The surface this nanobody covers is formed by helices of a DUF1804 domain-containing protein from Bacteroides, where hydrophobic side chains lie among polar and charged ones. All structures here are computed, and each effect on binding is a judgment drawn from how the modelled interface was rated, with nothing measured.

Target sequence: MEKERQASVISSQKQGDNLKQIINILADQKLELLRMIDEAITEGDSDKVLELRKQAATLDNSVAQWGNQLKEVDKKNRITLAIYIDVMSRIFDAMKVYNADLYFKTLDFQENHLYEAAKMLG

Starting nanobody: QVQLQESGGGLVQAGGSLRLSCAASGSADGEYYTGWYRQAPGKQRELLASINSSGYKHYADSVKDRFTISRDNAKNTVYLQINSLKPEDTAVYYCNSLWLTEAGRLESYWGQGTQVTVSS

The predicted pose of the binder on its target:
Amino acid sequence: MEKERQASVISSQKQGDNLKQIINILADQKLELLRMIDEAITEGDSDKVLELRKQAATLDNSVAQWGNQLKEVDKKNRITLAIYIDVMSRIFDAMKVYNADLYFKTLDFQENHLYEAAKMLG
Amino acid sequence: QVQLQESGGGLVQAGGSLRLSCAASGSADGEYYTGWYRQAPGKQRELLASINSSGYKHYADSVKDRFTISRDNAKNTVYLQINSLKPEDTAVYYCNSLWLTEAGRLESYWGQGTQVTVSS
Repeated sequence: MEKERQASVISSQKQGDNLKQIINILADQKLELLRMIDEAITEGDSDKVLELRKQAATLDNSVAQWGNQLKEVDKKNRITLAIYIDVMSRIFDAMKVYNADLYFKTLDFQENHLYEAAKMLG
Repeated sequence: QVQLQESGGGLVQAGGSLRLSCAASGSADGEYYTGWYRQAPGKQRELLASINSSGYKHYADSVKDRFTISRDNAKNTVYLQINSLKPEDTAVYYCNSLWLTEAGRLESYWGQGTQVTVSS
């Protein structure tokens, strides 16, 4: 169960990294198209501008598809963090019932732990 | 919507240095490219240096020994360190950045520019 959860988190992180690389490739292509459009405008070649803008629009459709997938992966990663914070908060609540003095003496440890977990998992 | 604000330009003596900043603000899903350009009066705008989201950097041959691009992701700011400045470096310096918007499009944004003037 723990290994399966950790494998799922690692798999989601790798998918997010792969999607970012795909979008990087598309960004390089869009940059080149934008430079070519600027050049064509300067030269007054309105037919070339139209053709290049059609290519940019096709590229934008691809970006939207991959960008939406990246949003879904990021959503999964946040759900994983939310689960961890919920579990830890329940543990701290149980500690309060078990030994309230220990709970109150460790408030800054509890907050710091959740903060570090958010940095690590977020 | 992303807004870019350049800063750090000014008047400097030949041989001097400046650090230009391109600070991004607004709402978007992430930066995929930032490039620094310059344009002198009567000349075409030229790309000097760029950095992509993976940290890969590119420099024009004319400046690669003197200019350094870097990024601070926490501040959404891209820097251009410009060293050993010459009078021919006098120009307005612009940043251009490509961002993935919340609508899922890669959109290009330009700053207003910052003037660099190098005196003899």

Numbering runs sequentially along each chain, without an antibody scheme. Each step modifies the reference, the best design so far, and is compared with it.

## Step 1: CDR2 and CDR3

S54H/L106Y is predicted to weaken binding sharply. In the starting design, binder Ser54 hydrogen-bonds to target Asn24. Binder Leu106 rests against the target's Leu26, Ala27 and Val63, while its backbone bonds to Lys30. Both replacements are bulkier rings and may crowd these sites, but the variant has no reliable placement to inspect.

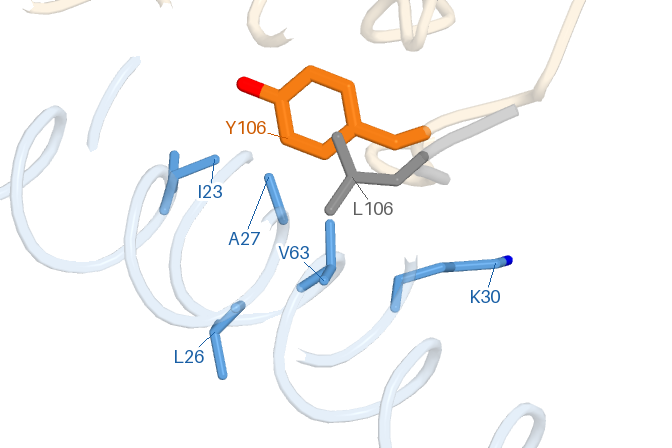
L106Y overlaid on the earlier pose near target Leu26, Ala27 and Val63, with the old side chain gray, the new one orange and target residues blue. These views use one predicted model apiece and draw its polar contacts as dashes; the text follows the consensus of the predictions, so the two can differ.

## Step 2: Ser53 and Leu106

S53V/L106Y is expected to hurt badly. Binder Ser53 also hydrogen-bonds to target Asn24, and valine has no hydroxyl to offer. The model again cannot settle on a pose, though the recurring tyrosine could equally be responsible.

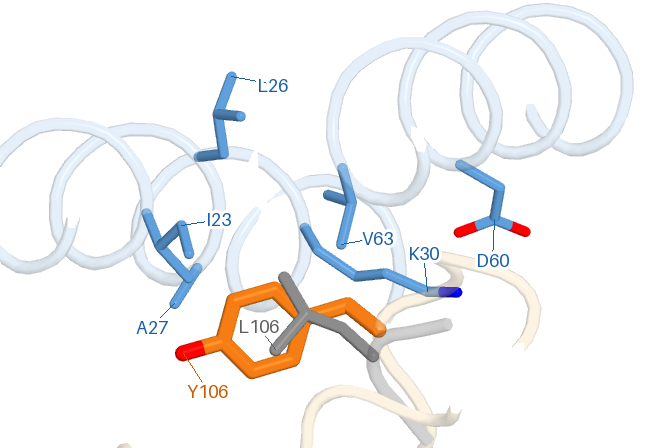
L106Y superimposed on the earlier pose, beside target Ala27, Lys30 and Val63.

## Step 3: Within CDR3

Binding is predicted to weaken with E102D/L106F. Binder Glu102 reaches target Lys71 through a backbone hydrogen bond, which aspartate could in principle keep. Suspicion therefore leans toward the rigid ring replacing leucine, although the pose is too uncertain to confirm this.

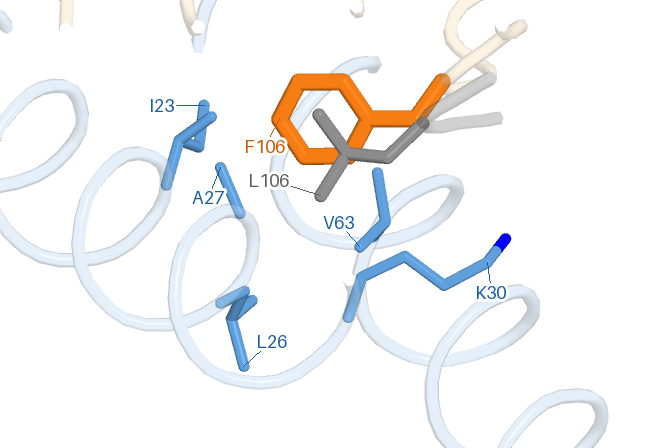
L106F with target Leu26, Ala27 and Val63.

## Step 4: Across the three loops

Y32L/S54D/L98Y is expected to hurt considerably. Binder Tyr32 lies against target Ile23 and Asn24, and binder Leu98 against Ala27, Lys30 and Leu31. The substitutions reshape both packing groups and put a charge beside target Asn24. Any of these could explain why no dependable complex emerges.

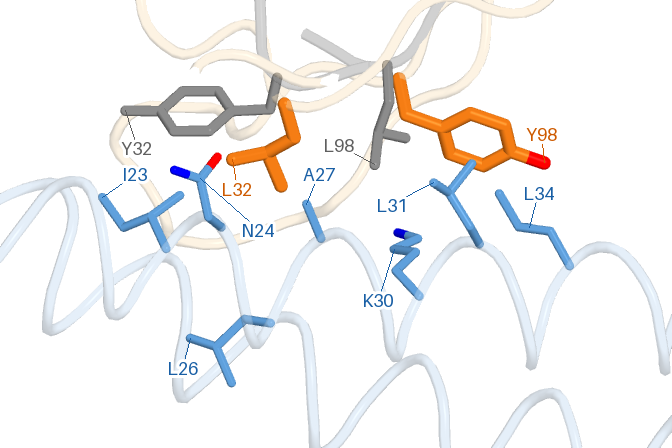
L98Y and Y32L laid onto the earlier pose, with target Ile23, Asn24, Ala27 and Leu31.

## Step 5: Tyr33 and CDR3

The prediction for Y33K/G104I/L106M is weaker binding. Binder Tyr33 covers target Leu31, a nonpolar partner ill suited to lysine's charge. Binder Gly104 bonds backbone to backbone with target Ala64, a close approach that branched isoleucine might obstruct. With the docking unresolved, neither effect can be separated from the methionine's.

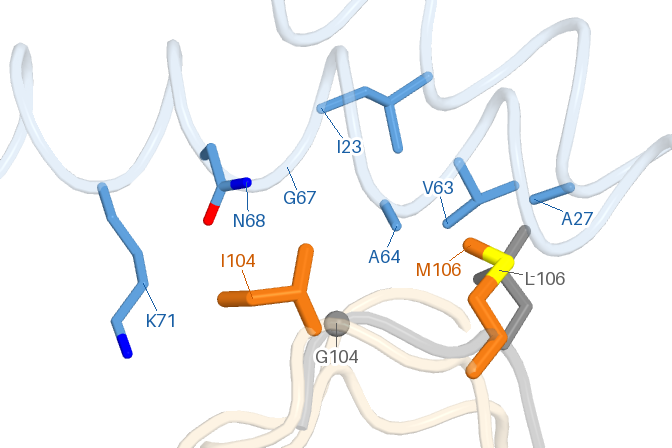
L106M and G104I near target Ala27, Val63 and Ala64.

## Step 6: Ser53, Thr101 and Arg105

S53T/T101Q/R105L is predicted to weaken binding greatly. Threonine keeps the hydroxyl that binder Ser53 offers target Asn24. Binder Thr101 has no lasting contact, and binder Arg105 only grazes target Val63. The contacts do not explain why such mild-looking changes leave the pose undefined.

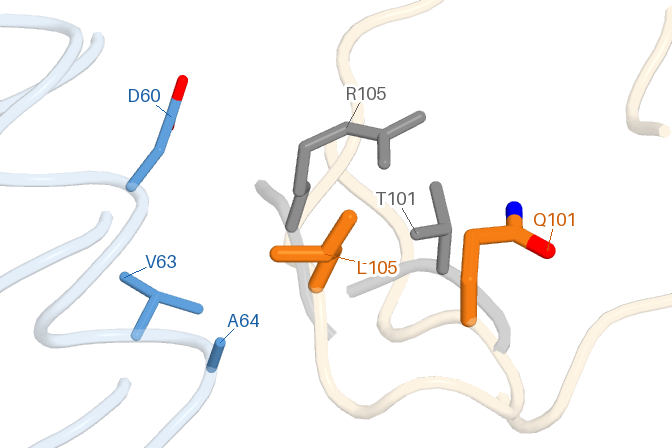
R105L and T101Q with target Asp60, Val63 and Ala64.

## Step 7: CDR1 and CDR2

D29W/Y32L/S53E is expected to hurt severely, and yields no trustworthy pose. Tryptophan cannot make binder Asp29's salt bridge with target Lys71. Leucine offers target Ile23 less surface than tyrosine, and glutamate may be too long to replace serine beside target Asn24.

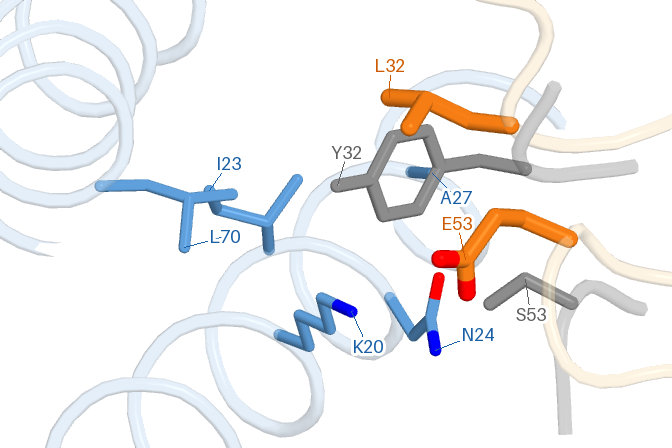
Y32L and S53E near target Lys20, Ile23 and Asn24.

## Step 8: Tyr32, Leu98 and Thr101

A large loss of binding is predicted for Y32R/L98P/T101R. Proline shortens the side chain facing target Ala27 and Leu31 and constrains the binder's backbone. The two arginines add positive charge near a surface already bearing lysines. These are plausible causes only, since the variant's placement is unclear.

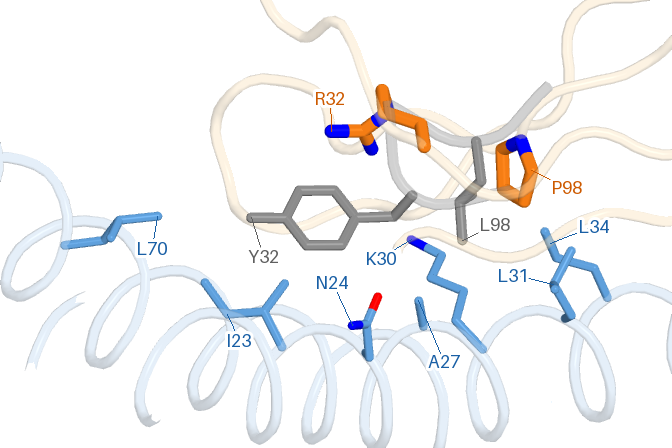
L98P and Y32R overlaid on the earlier pose, with target Ile23, Ala27 and Leu31.

## Step 9: CDR1 and Leu106

D29W/Y32Q/L106Y is expected to hurt heavily. It gives up the charge pairing with target Lys71 and the ring against target Ile23. As with the earlier designs carrying binder Tyr106, no convincing pose appears. The starting design remains the reference.

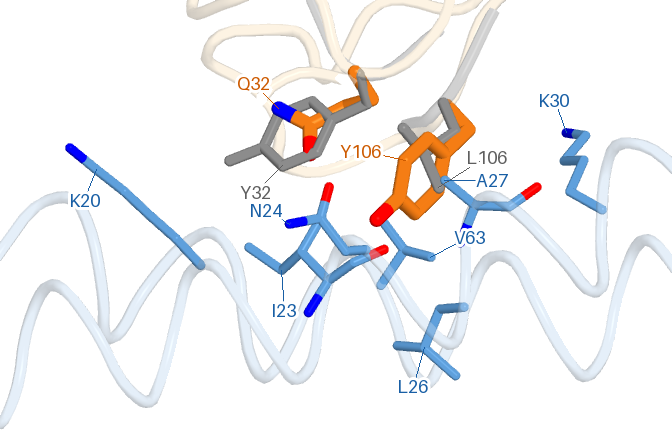
L106Y and Y32Q set onto the earlier pose, near target Ile23, Ala27 and Val63.

## Step 10: His58, Glu102 and Ser108

H58R/E102D/S108E is predicted to strengthen binding. Binder His58 had no steady partner, whereas arginine forms a salt bridge with target Asp28. Binder Ser108 merely brushed target Leu34; the longer glutamate packs against it and pairs with target Arg35. Binder Asp102 keeps the backbone bond to target Lys71.

Elsewhere, the binder's framework Tyr37 gains a hydrogen bond to target Arg35, while binder Leu106 loses touch with target Leu26. The two new charge pairs probably supply the benefit, though neither is tested alone. This design becomes the reference.

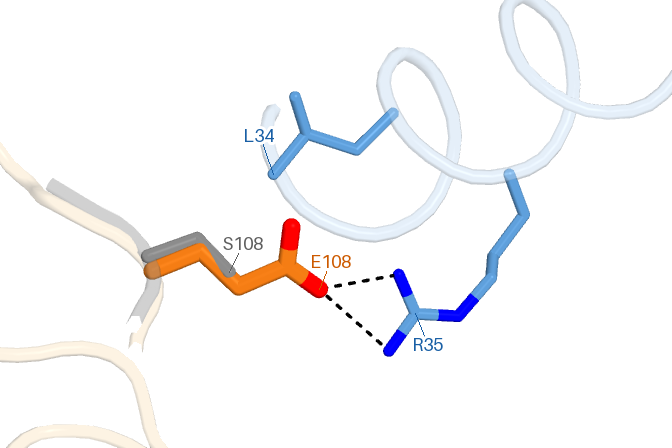
S108E with target Leu34 and Arg35.

## Step 11: Within CDR1

D29Y/Y32F is expected to help. Binder Tyr29 trades the salt bridge with target Lys71 for packing against Leu70 and Lys71 and a hydrogen bond to Asp74. Tyrosine suits this spot because its ring can cover nonpolar atoms while its hydroxyl meets a carboxylate. Binder Phe32 keeps a ring on target Ile23, and its other contact shifts from Asn24 to Lys20. Both substitutions are carried forward in the new reference.

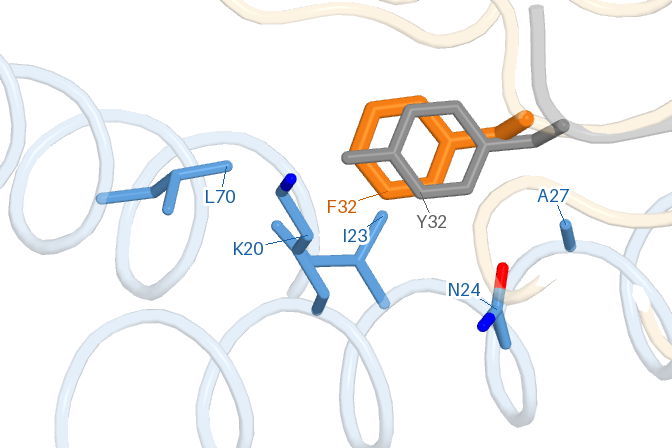
Y32F beside target Lys20, Ile23 and Asn24.

## Step 12: Along CDR3

L98I/T101L/L106F is predicted to weaken binding markedly. Binder Thr101 only skims target Lys71, but both binder leucines pack around target Ala27. The model finds no secure pose despite the nonpolar replacements, which suggests that shape matters here as well as hydrophobicity.

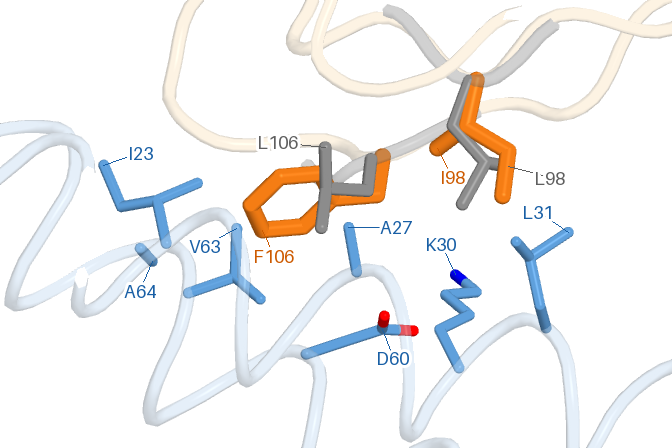
L106F and L98I superimposed on the earlier pose, with target Ala27, Leu31 and Val63.

## Step 13: Tyr29 and Leu106

Y29D/L106A is expected to do substantial harm. It removes the binder's ring from target Leu70 and most of the side chain facing target Ala27 and Val63. The pose becomes indeterminate. Since earlier references dock with Asp29, the alanine is the likelier cause, perhaps by leaving a gap.

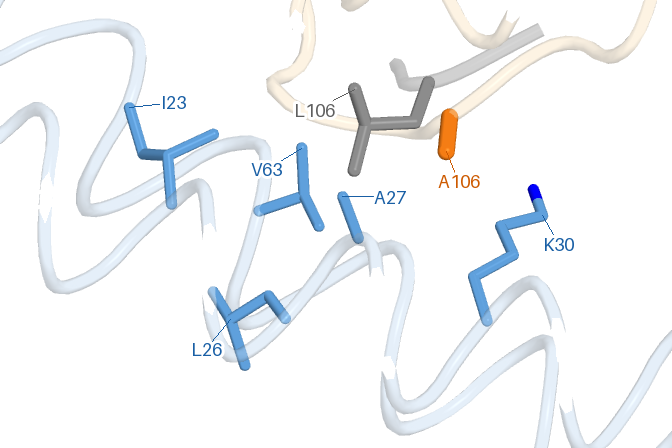
L106A laid onto the earlier pose, near target Ala27, Lys30 and Val63.

## Step 14: Ser54 and Leu98

Predicted binding falls steeply with S54D/L98Y. This repeats part of step 4 on the current reference, with a ring left at binder position 32, and again gives no credible pose. Aspartate may disturb the bonding to target Asn24, or tyrosine may overfill the space by target Ala27 and Leu31.

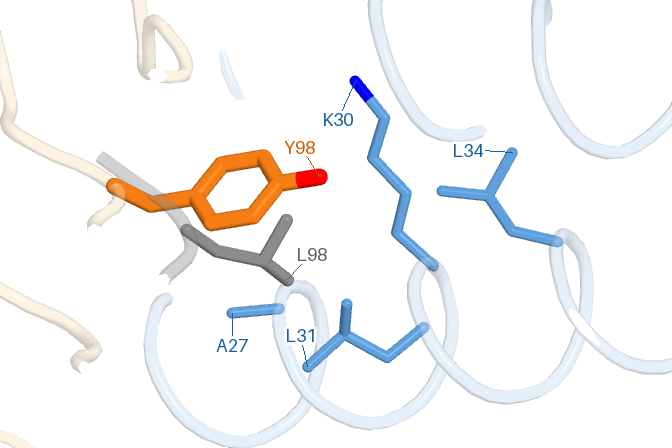
L98Y with target Ala27, Lys30 and Leu31.

## Step 15: Tyr29, Gly104 and Leu106

Y29S/G104S/L106I is expected to hurt. Binder Ser29 scarcely reaches target Lys71, forfeiting tyrosine's contacts with Leu70 and Asp74. Binder Ser104 exchanges glycine's backbone bond with target Ala64 for packing on Ala64 and Gly67 and hydrogen bonds to Asn68 and Lys71. Binder Ile106 keeps leucine's contacts and adds packing on target Leu26 and Lys30, while binder Leu100 meets target Gly67.

Target Asn24, however, loses the packing of binder Asn52 and the backbone bond from binder Ser53. The gains in CDR3 apparently fail to offset the losses in the other loops.

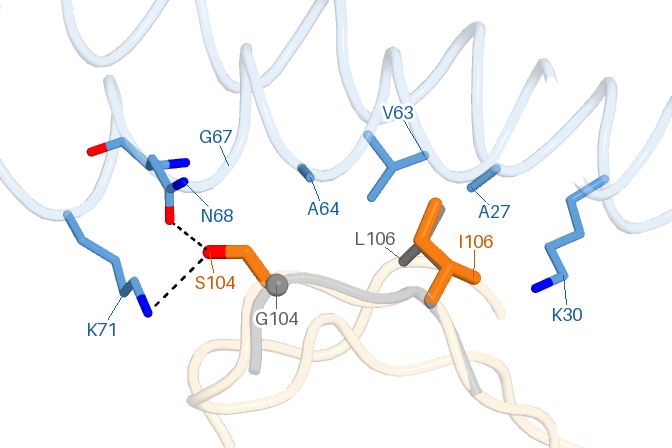
L106I and G104S with target Ala27, Val63, Ala64 and Asn68.

## Step 16: Tyr29 and Arg58

Y29D/R58W is predicted to weaken binding. Binder Asp29 packs on target Lys71 and restores that salt bridge, but misses Leu70 and Asp74. Binder Trp58 finds no stable partner in place of arginine's pairing with target Asp28, and the backbone bond from binder Ser53 to target Asn24 disappears. The pose survives, which supports suspecting the alanine in step 13.

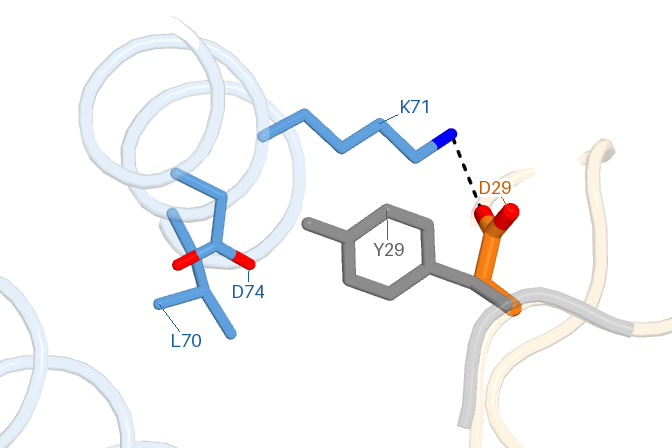
Y29D with target Leu70, Lys71 and Asp74.

## What this surface asks of a binder

The best design comes from step 11 and carries D29Y/Y32F/H58R/E102D/S108E. It is predicted to bind far better than the starting nanobody, although its modelled interface is only moderately certain.

Final sequence: QVQLQESGGGLVQAGGSLRLSCAASGSAYGEFYTGWYRQAPGKQRELLASINSSGYKRYADSVKDRFTISRDNAKNTVYLQINSLKPEDTAVYYCNSLWLTDAGRLEEYWGQGTQVTVSS

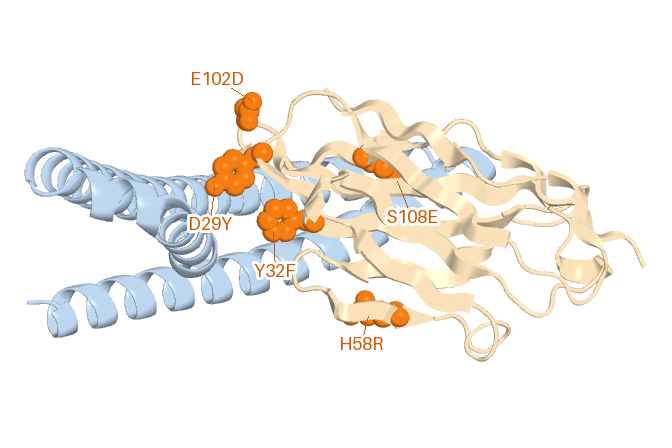
The final complex, with the target pale blue, the binder pale orange and side chains that differ from the start as orange spheres.

The predictions favor a nonpolar center, with binder Leu98 and Leu106 over target Ala27, Leu31 and Val63, and rings at binder positions 32 and 33 against target Ile23 and Leu31. They also favor small serines at binder positions 53 and 54 for target Asn24, and binder Gly104 close to target Ala64.

Around this center, the preferred design matches charges: binder Arg58 with target Asp28, and binder Glu108 with target Arg35, which binder Tyr37 and Asn96 also hydrogen-bond. Binder Tyr29 combines packing on target Leu70 and Lys71 with a hydrogen bond to Asp74.

The predictions discourage rings in place of either central leucine, alanine at binder position 106, bulk or charge at the two serines, and a short side chain in place of Tyr29. Because substitutions always come in groups, these preferences for individual positions remain inferences.